Side-chain preferences of a minibinder against a DUF3253 protein

A single phenylalanine, set among acidic residues on a helix, was the only aromatic side chain at the site studied here. The target was a DUF3253 domain-containing protein from Alphaproteobacteria, and the binder was a helical minibinder of 63 residues. All structures were computed models of the complex, and all binding outcomes were predicted from them rather than measured.

Target sequence: MSMSQAVEDAIFDLLDKAAPGKSVSPEDVAKAVDPAGWRRELGKVRAVAVGLARAGRIVILRHNKPADPDTFKGVWRMRLPTEAEKEHRA

Starting binder sequence: SNFAKKFSIKQLEILREIILITIQILKEYGKKINPELAREIISILREISQNFKLELARQKRAQ

The two are predicted to dock like this:
Amino acid sequence: MSMSQAVEDAIFDLLDKAAPGKSVSPEDVAKAVDPAGWRRELGKVRAVAVGLARAGRIVILRHNKPADPDTFKGVWRMRLPTEAEKEHRA
Amino acid sequence: SNFAKKFSIKQLEILREIILITIQILKEYGKKINPELAREIISILREISQNFKLELARQKRAQ
């Protein structure tokens, strides 16, 4: 739980600093959590990001397009949802 | 969109900076006192900050 909170905080800290609509990489999040051991943090970053995306708090991207948090594979990024995405939750 | 449209660019920049500082205080001190409440307040503040960021970008493009 406290490790999941540290990852979540890092995700939102980076997204808050990014330009509007810009994505951040899981590598940057992992490095913010643990610069020396960031590769070991990548699995936790993915798990936390999936939970946030399921809750509608972020959008997972593949090839700059929204991806299903339950099925995506490969290289991915994350961004904040647009205002339209926040209002359209059905 | 909402509440953010009532403010000027300068006001949005100042208010957003205040919100981000408040989030850092809650992260460092609020979670030690009441972690559930701190998480809820941080989540609300992040949403407000995100809405202000979007409106800032919109107003700057309209300049």
């Amino acid at each position: 739980m406290s490790m999941s909170q540290a990852v979540e905080d890092a995700i939102f800290d980076l997204l808050d600093k990014a330009a509007p609509g810009k994505s951040v990489s899981p590598e940057d999040v992992a490095k913010a959590v643990d610069p020396a051991g960031w590769r070991r943090e990548l699995g936790k970053v993915r798990a936390v990001a999936v939970g946030l995306a399921r809750a509608g708090r972020i959008v997972i991207l593949r090839h700059n397009k929204p991806a299903d948090p339950d099925t995506f594979k490969g290289v991915w990024r994350m961004r904040l949802p647009t205002e339209a995405e926040k209002e359209h939750r059905a | 969109s909402n509440f953010a449209k009532k403010f000027s660019i300068k006001q949005l920049e100042i208010l957003r900076e205040i919100i981000l500082i408040t989030i850092q205080i809650l992260k460092e001190y609020g979670k030690k006192i009441n972690p559930e409440l701190a998480r809820e307040i941080i989540s609300i503040l992040r949403e407000i900050s995100q809405n202000f960021k979007l409106e800032l970008a919109r107003q700057k493009r309209a300049q």

Each candidate carried one or two substitutions in the binder and was compared with the running best from which it was made. The first running best was the starting design, which could not be placed reliably on the target.

Ser49 to Ala, in the binder's second helix, was predicted to be neutral and was not kept. Neither version had a dependable position on the target, so there were no contacts to compare.

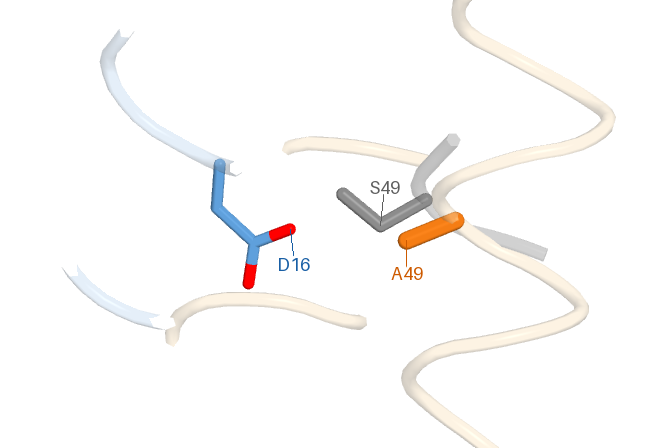
Binder Ser49 to Ala beside target Asp16, with the old side chain in gray, the new one in orange and the target residue in blue. The close-ups each come from a single predicted structure, whose polar contacts are dashed; some don't hold up in repeat predictions, and the text doesn't count them.

Ser49 to Tyr with Gln50 to Glu was inferior by the score and was set aside. The binder's placement remained uncertain, so contacts could not explain the decline.

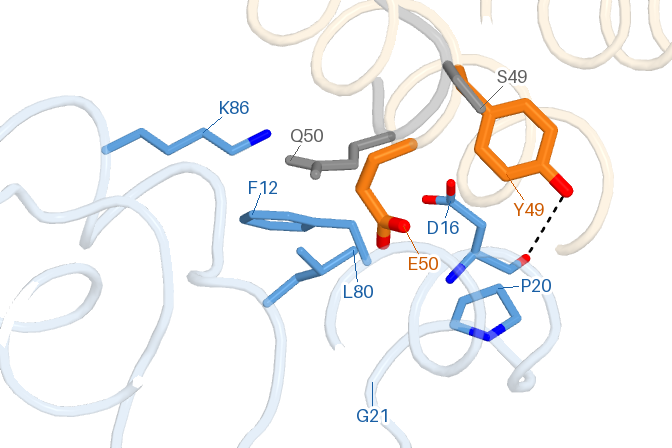
Binder Ser49 to Tyr and Gln50 to Glu, with target Phe12, Asp16, Pro20, Leu80 and Lys86.

Lys31 to Tyr, in the first helix, was predicted to be highly advantageous and became the running best. The binder now took a defined position, with the tyrosine resting against target Met1, Gln5 and Asp9 and hydrogen bonding to the latter two. A ring tipped with a hydroxyl offers both surface and polar bonding, which probably anchored the binder near the start of the target chain.

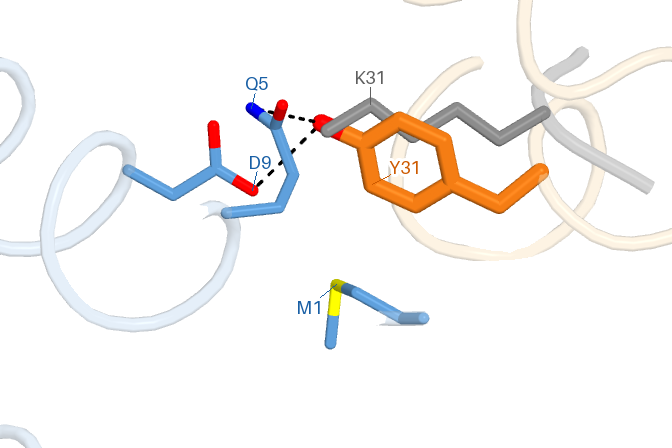
Binder Lys31 to Tyr, with target Met1, Gln5 and Asp9.

With Ser49 to Asn, the modelled interface improved, and the substitution was carried forward. Serine had only grazed target Asp16, whereas asparagine hydrogen bonded to it, presumably because the longer amide side chain could reach. Binder Arg16 meanwhile lost its hydrogen bond to the backbone of the same aspartate.

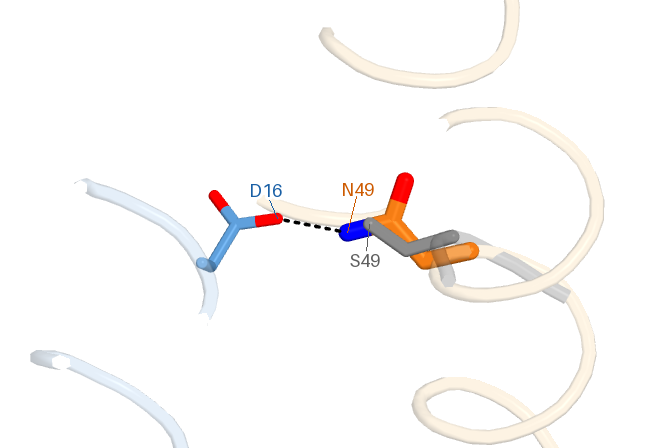
Binder Ser49 to Asn, with target Asp16.

Arg46 to His with Glu47 to Asp was predicted to be severely damaging and was dropped. Binder Arg46 had formed salt bridges with target Asp9 and Asp13 while lying against Phe12, and binder Glu47 had paired with target Lys86. The candidate had no reliable placement. Both replacements were shorter and may have fallen short of these partners, though their effects could not be separated.

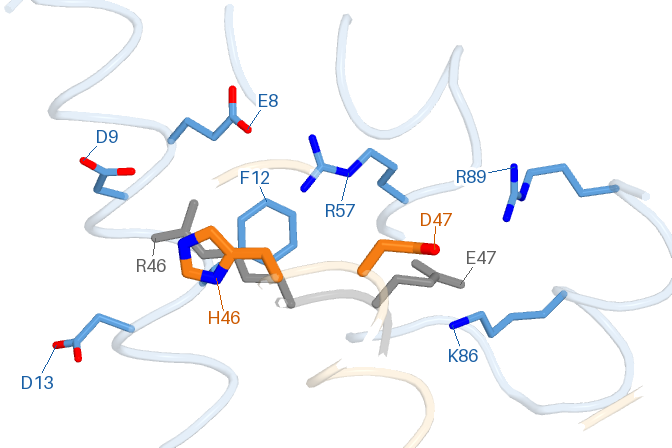
Binder Arg46 to His and Glu47 to Asp, with target Asp9, Phe12, Asp13 and Lys86.

Arg46 to Glu with Asn49 to Ser was far inferior by the score, so the running best stood. The pair put a negative charge where arginine had met target Asp9 and Asp13, and removed the amide that had bonded to target Asp16. Charge repulsion plausibly contributed to the binder's loss of a defined position.

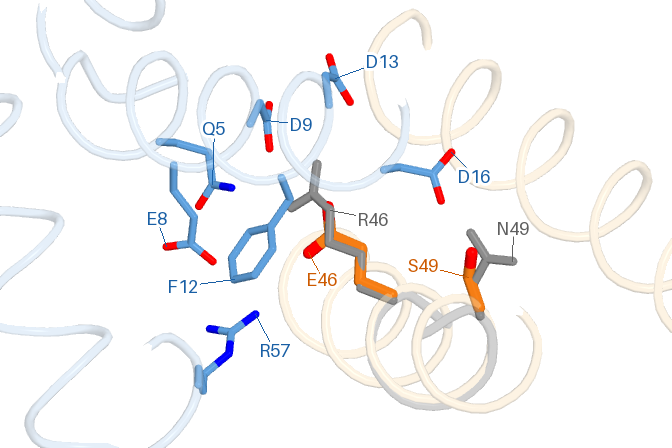
Binder Arg46 to Glu and Asn49 to Ser, laid onto the earlier design's pose, with target Asp9, Phe12, Asp13 and Asp16.

Arg46 to His with Gln50 to Phe was predicted to be strongly deleterious and was not retained. Binder Gln50 had rested on target Leu80, a reasonable neighbour for phenylalanine. With the arginine also replaced, however, the complex was too uncertain to show whether the ring fitted.

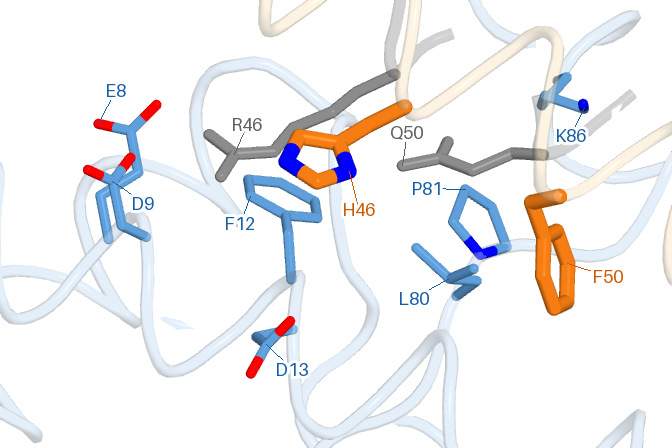
Binder Arg46 to His and Gln50 to Phe, with target Asp9, Phe12, Asp13 and Leu80.

Ser43 to Arg with Asn51 to Thr was superior by the score and became the running best. Binder Arg43 lay against target Arg57, which serine had scarcely reached. Binder Thr51 made no steady contact, giving up the asparagine's hydrogen bond to target Lys86, and binder Ala57 eased away from target Pro20. Arginines can stack despite their like charges, so the added packing may have outweighed these losses, but neither substitution was tested alone.

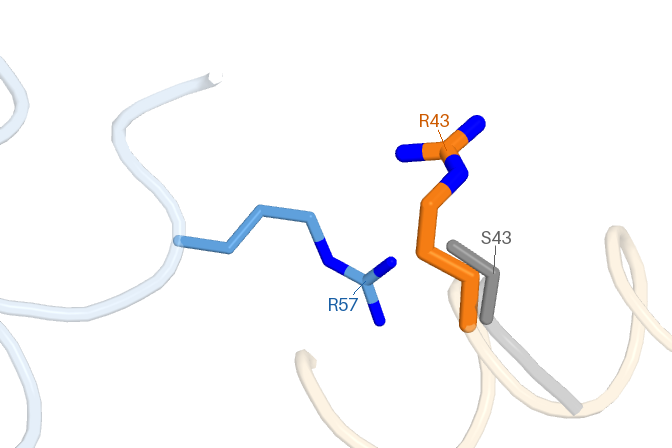
Binder Ser43 to Arg, with target Arg57.

With Arg46 to His alone, the modelled interface deteriorated sharply, and arginine stayed. Although close to the like charge of target Arg57, the arginine had bridged target Asp9 and Asp13 and packed against Phe12. Histidine, shorter and mostly uncharged, left the binder without a settled position. This substitution could therefore have accounted for both earlier declines that included it.

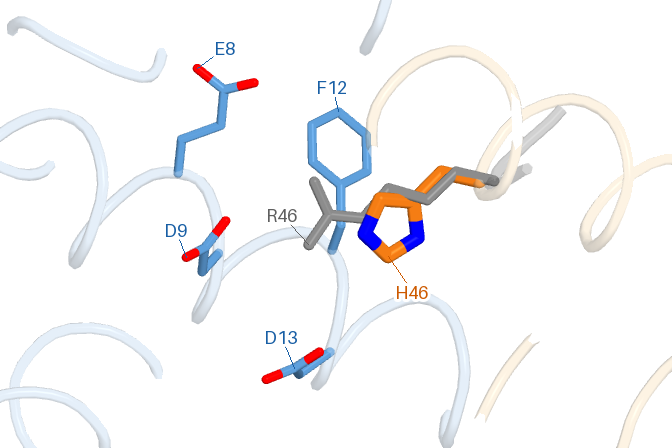
Binder Arg46 to His, with target Glu8, Asp9, Phe12 and Asp13.

Lys27 to Tyr with Lys53 to Phe was predicted to be very damaging and was discarded. Binder Lys27 had leaned on target Asp9 and formed a salt bridge with Asp13. Binder Lys53 had hydrogen bonded to the target backbone at Leu15, Asp16 and Ala18 and lain along Pro20. The candidate could not be placed reliably, perhaps because a bulky, uncharged ring suited one or both polar surroundings poorly.

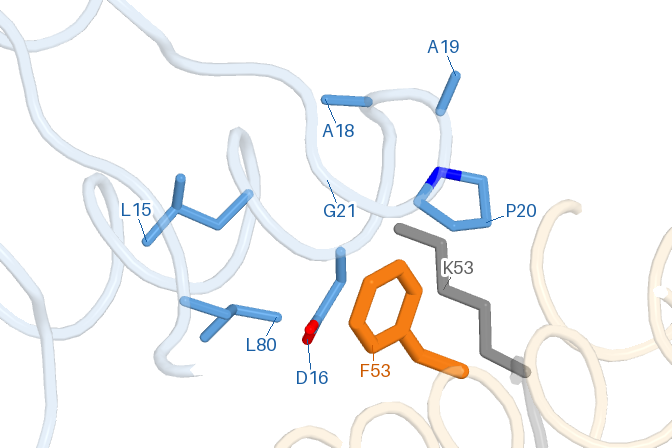
Binder Lys53 to Phe, with target Leu15, Asp16, Ala18 and Pro20.

Arg46 to Gln with Gln50 to Phe was much inferior by the score and was not kept. No dependable complex emerged. Glutamine can donate hydrogen bonds but cannot replace salt bridges to target Asp9 and Asp13, which was a likely cause, although the phenylalanine may have contributed.

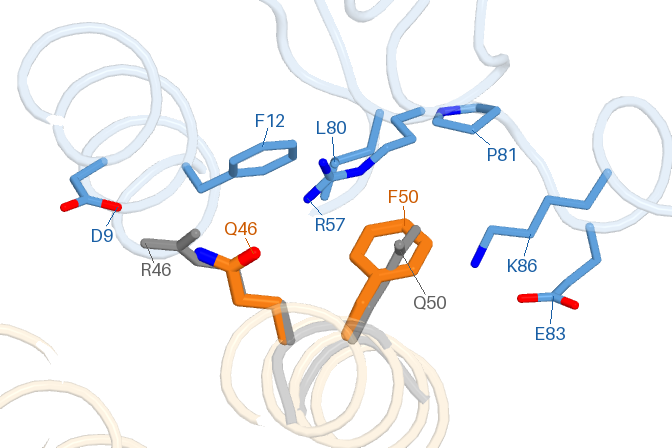
Binder Arg46 to Gln and Gln50 to Phe, laid onto the earlier design's pose, with target Asp9, Phe12, Arg57 and Leu80.

Lys53 to Ser was predicted to be tolerated, with no clear gain, and lysine remained. Serine lost the hydrogen bonds to the target backbone and only brushed target Pro20, while the salt bridge between binder Glu47 and target Lys86 also disappeared. These contacts were apparently dispensable. The earlier double aromatic candidate had thus more likely suffered from the change at binder position 27 or from bulk at 53.

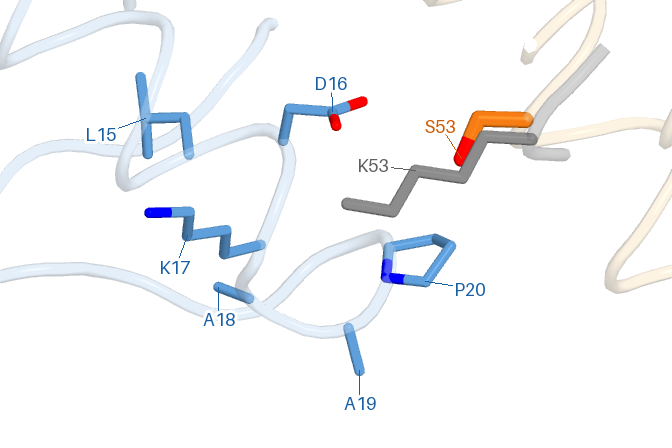
Binder Lys53 to Ser, with target residues Leu15 through Pro20.

Arg16 to Glu with Arg46 to His was predicted to be highly deleterious, leaving the running best unchanged. Binder Arg16 had formed a salt bridge with target Asp16, which glutamate would be expected to repel. The binder lost its defined position, but histidine at 46 had done that alone, so the cost of the charge reversal was unknown.

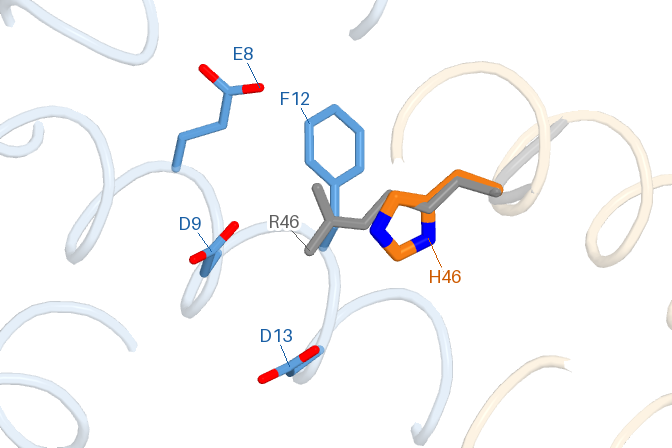
Binder Arg46 to His, laid onto the earlier design's pose, with target Glu8, Asp9, Phe12 and Asp13.

Leu20 to Ile with Ala57 to Leu was inferior by the score and was dropped. Binder position 20 stayed in marginal contact with target Asp16, while binder Leu57 pressed more fully against target Pro20 than alanine had. The contacts did not explain the decline.

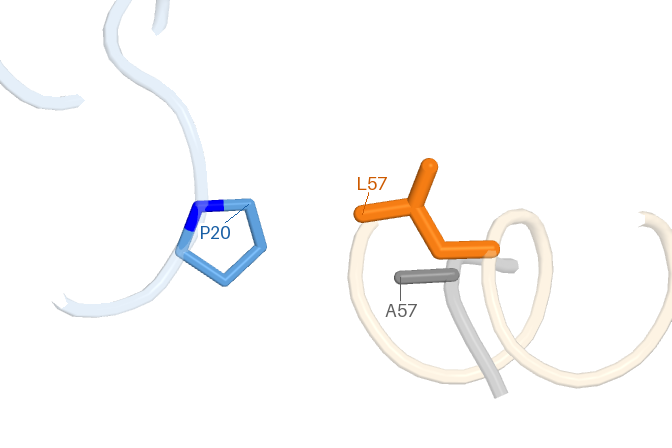
Binder Ala57 to Leu, with target Pro20.

After Arg43 to Trp with Arg46 to Glu, the modelled interface deteriorated greatly, and both arginines were retained. They had respectively packed against target Arg57 and bridged target Asp9 and Asp13, and without them the placement was uncertain. An acid facing acids again offered a likely explanation, while the tryptophan's share could not be judged.

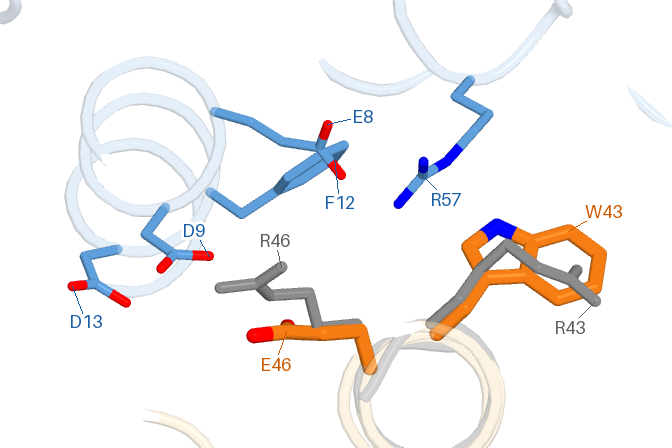
Binder Arg43 to Trp and Arg46 to Glu, laid onto the earlier design's pose, with target Asp9, Phe12, Asp13 and Arg57.

Tyr31 to Arg with Arg39 to Asn was predicted to be beneficial and became the running best. Binder Arg31 still rested on target Gln5 and formed a salt bridge with Asp9, giving up the tyrosine's hydrogen bonds and its contact with target Met1. Binder Asn39 only skimmed target Gln5, against which arginine had packed. Elsewhere, binder Arg46 gained a salt bridge with target Glu8, and both it and binder Lys27 lost theirs with target Asp13. The rearranged charge pairs may have explained the gain, but neither substitution could be credited alone.

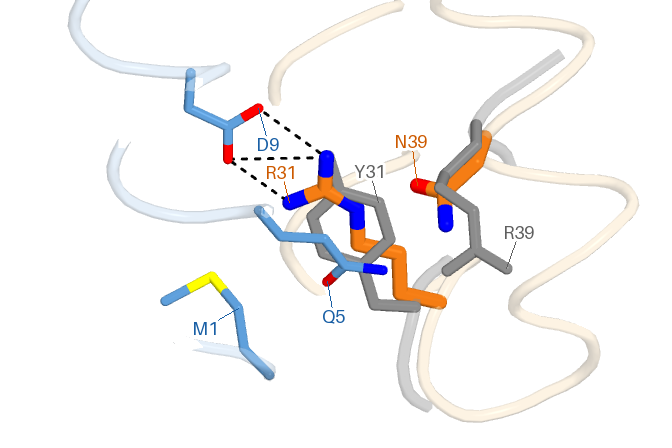
Binder Tyr31 to Arg and Arg39 to Asn, with target Met1, Gln5 and Asp9.

Lys27 to His was predicted to be severely damaging and was not adopted. Lysine had lain against target Asp9, which histidine hardly reached, and binder Arg43 now brought its charge close to that of target Arg57. A long, positive side chain probably suited this acidic surface even without a salt bridge, though the contact changes were modest for so large a decline.

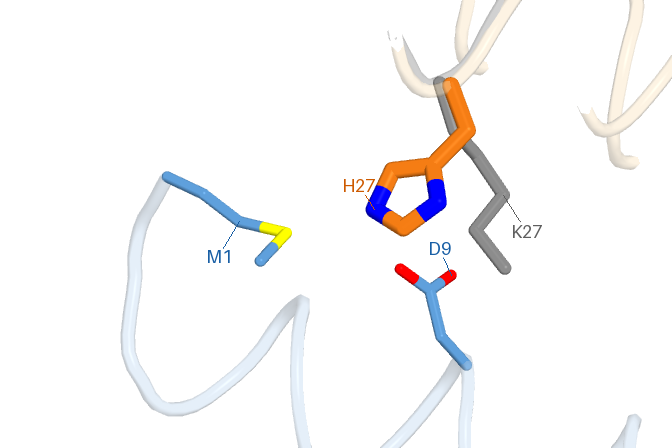
Binder Lys27 to His, with target Met1 and Asp9.

The best design overall differed from the start by Lys31 to Arg, Arg39 to Asn, Ser43 to Arg, Ser49 to Asn and Asn51 to Thr. It was far superior to the start by the score, and its interface was modelled with confidence.

Final binder sequence: SNFAKKFSIKQLEILREIILITIQILKEYGRKINPELANEIIRILREINQTFKLELARQKRAQ

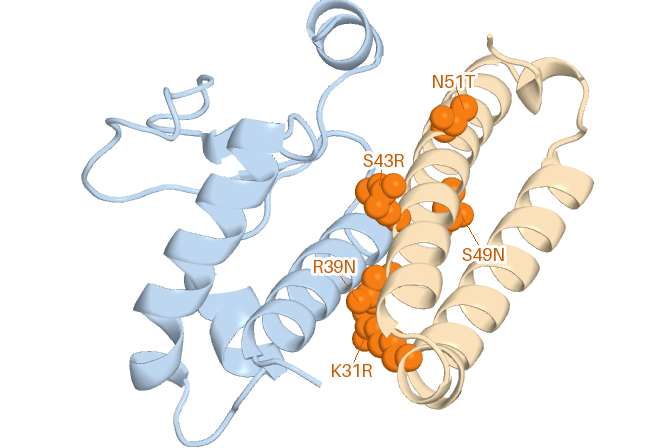
The whole final complex, with the target in pale blue, the binder in pale orange and the side chains that differ from the start as orange spheres.

The predictions favored long, positive side chains along the target's acidic helix. The clearest cases were binder Arg46, which paired with target Glu8 and Asp9 while lying against Phe12, and binder Lys27 beside target Asp9. Binder position 31 did well with a side chain that engaged both target Gln5 and Asp9, either tyrosine or, in company with binder Asn39, arginine. Charge alone seemed insufficient there, since lysine had fared poorly. The models also favored asparagine at binder position 49 as a hydrogen bond partner for target Asp16, and binder Arg43 against target Arg57 when introduced with binder Thr51.

The predictions argued against histidine at binder position 27 or 46, and against every combination that put glutamine or glutamate at 46. Contacts with the target loop around Pro20 appeared to matter less: binder Lys53 could be shortened to serine at little predicted cost, and neither candidate that added hydrophobic bulk near that loop was favored.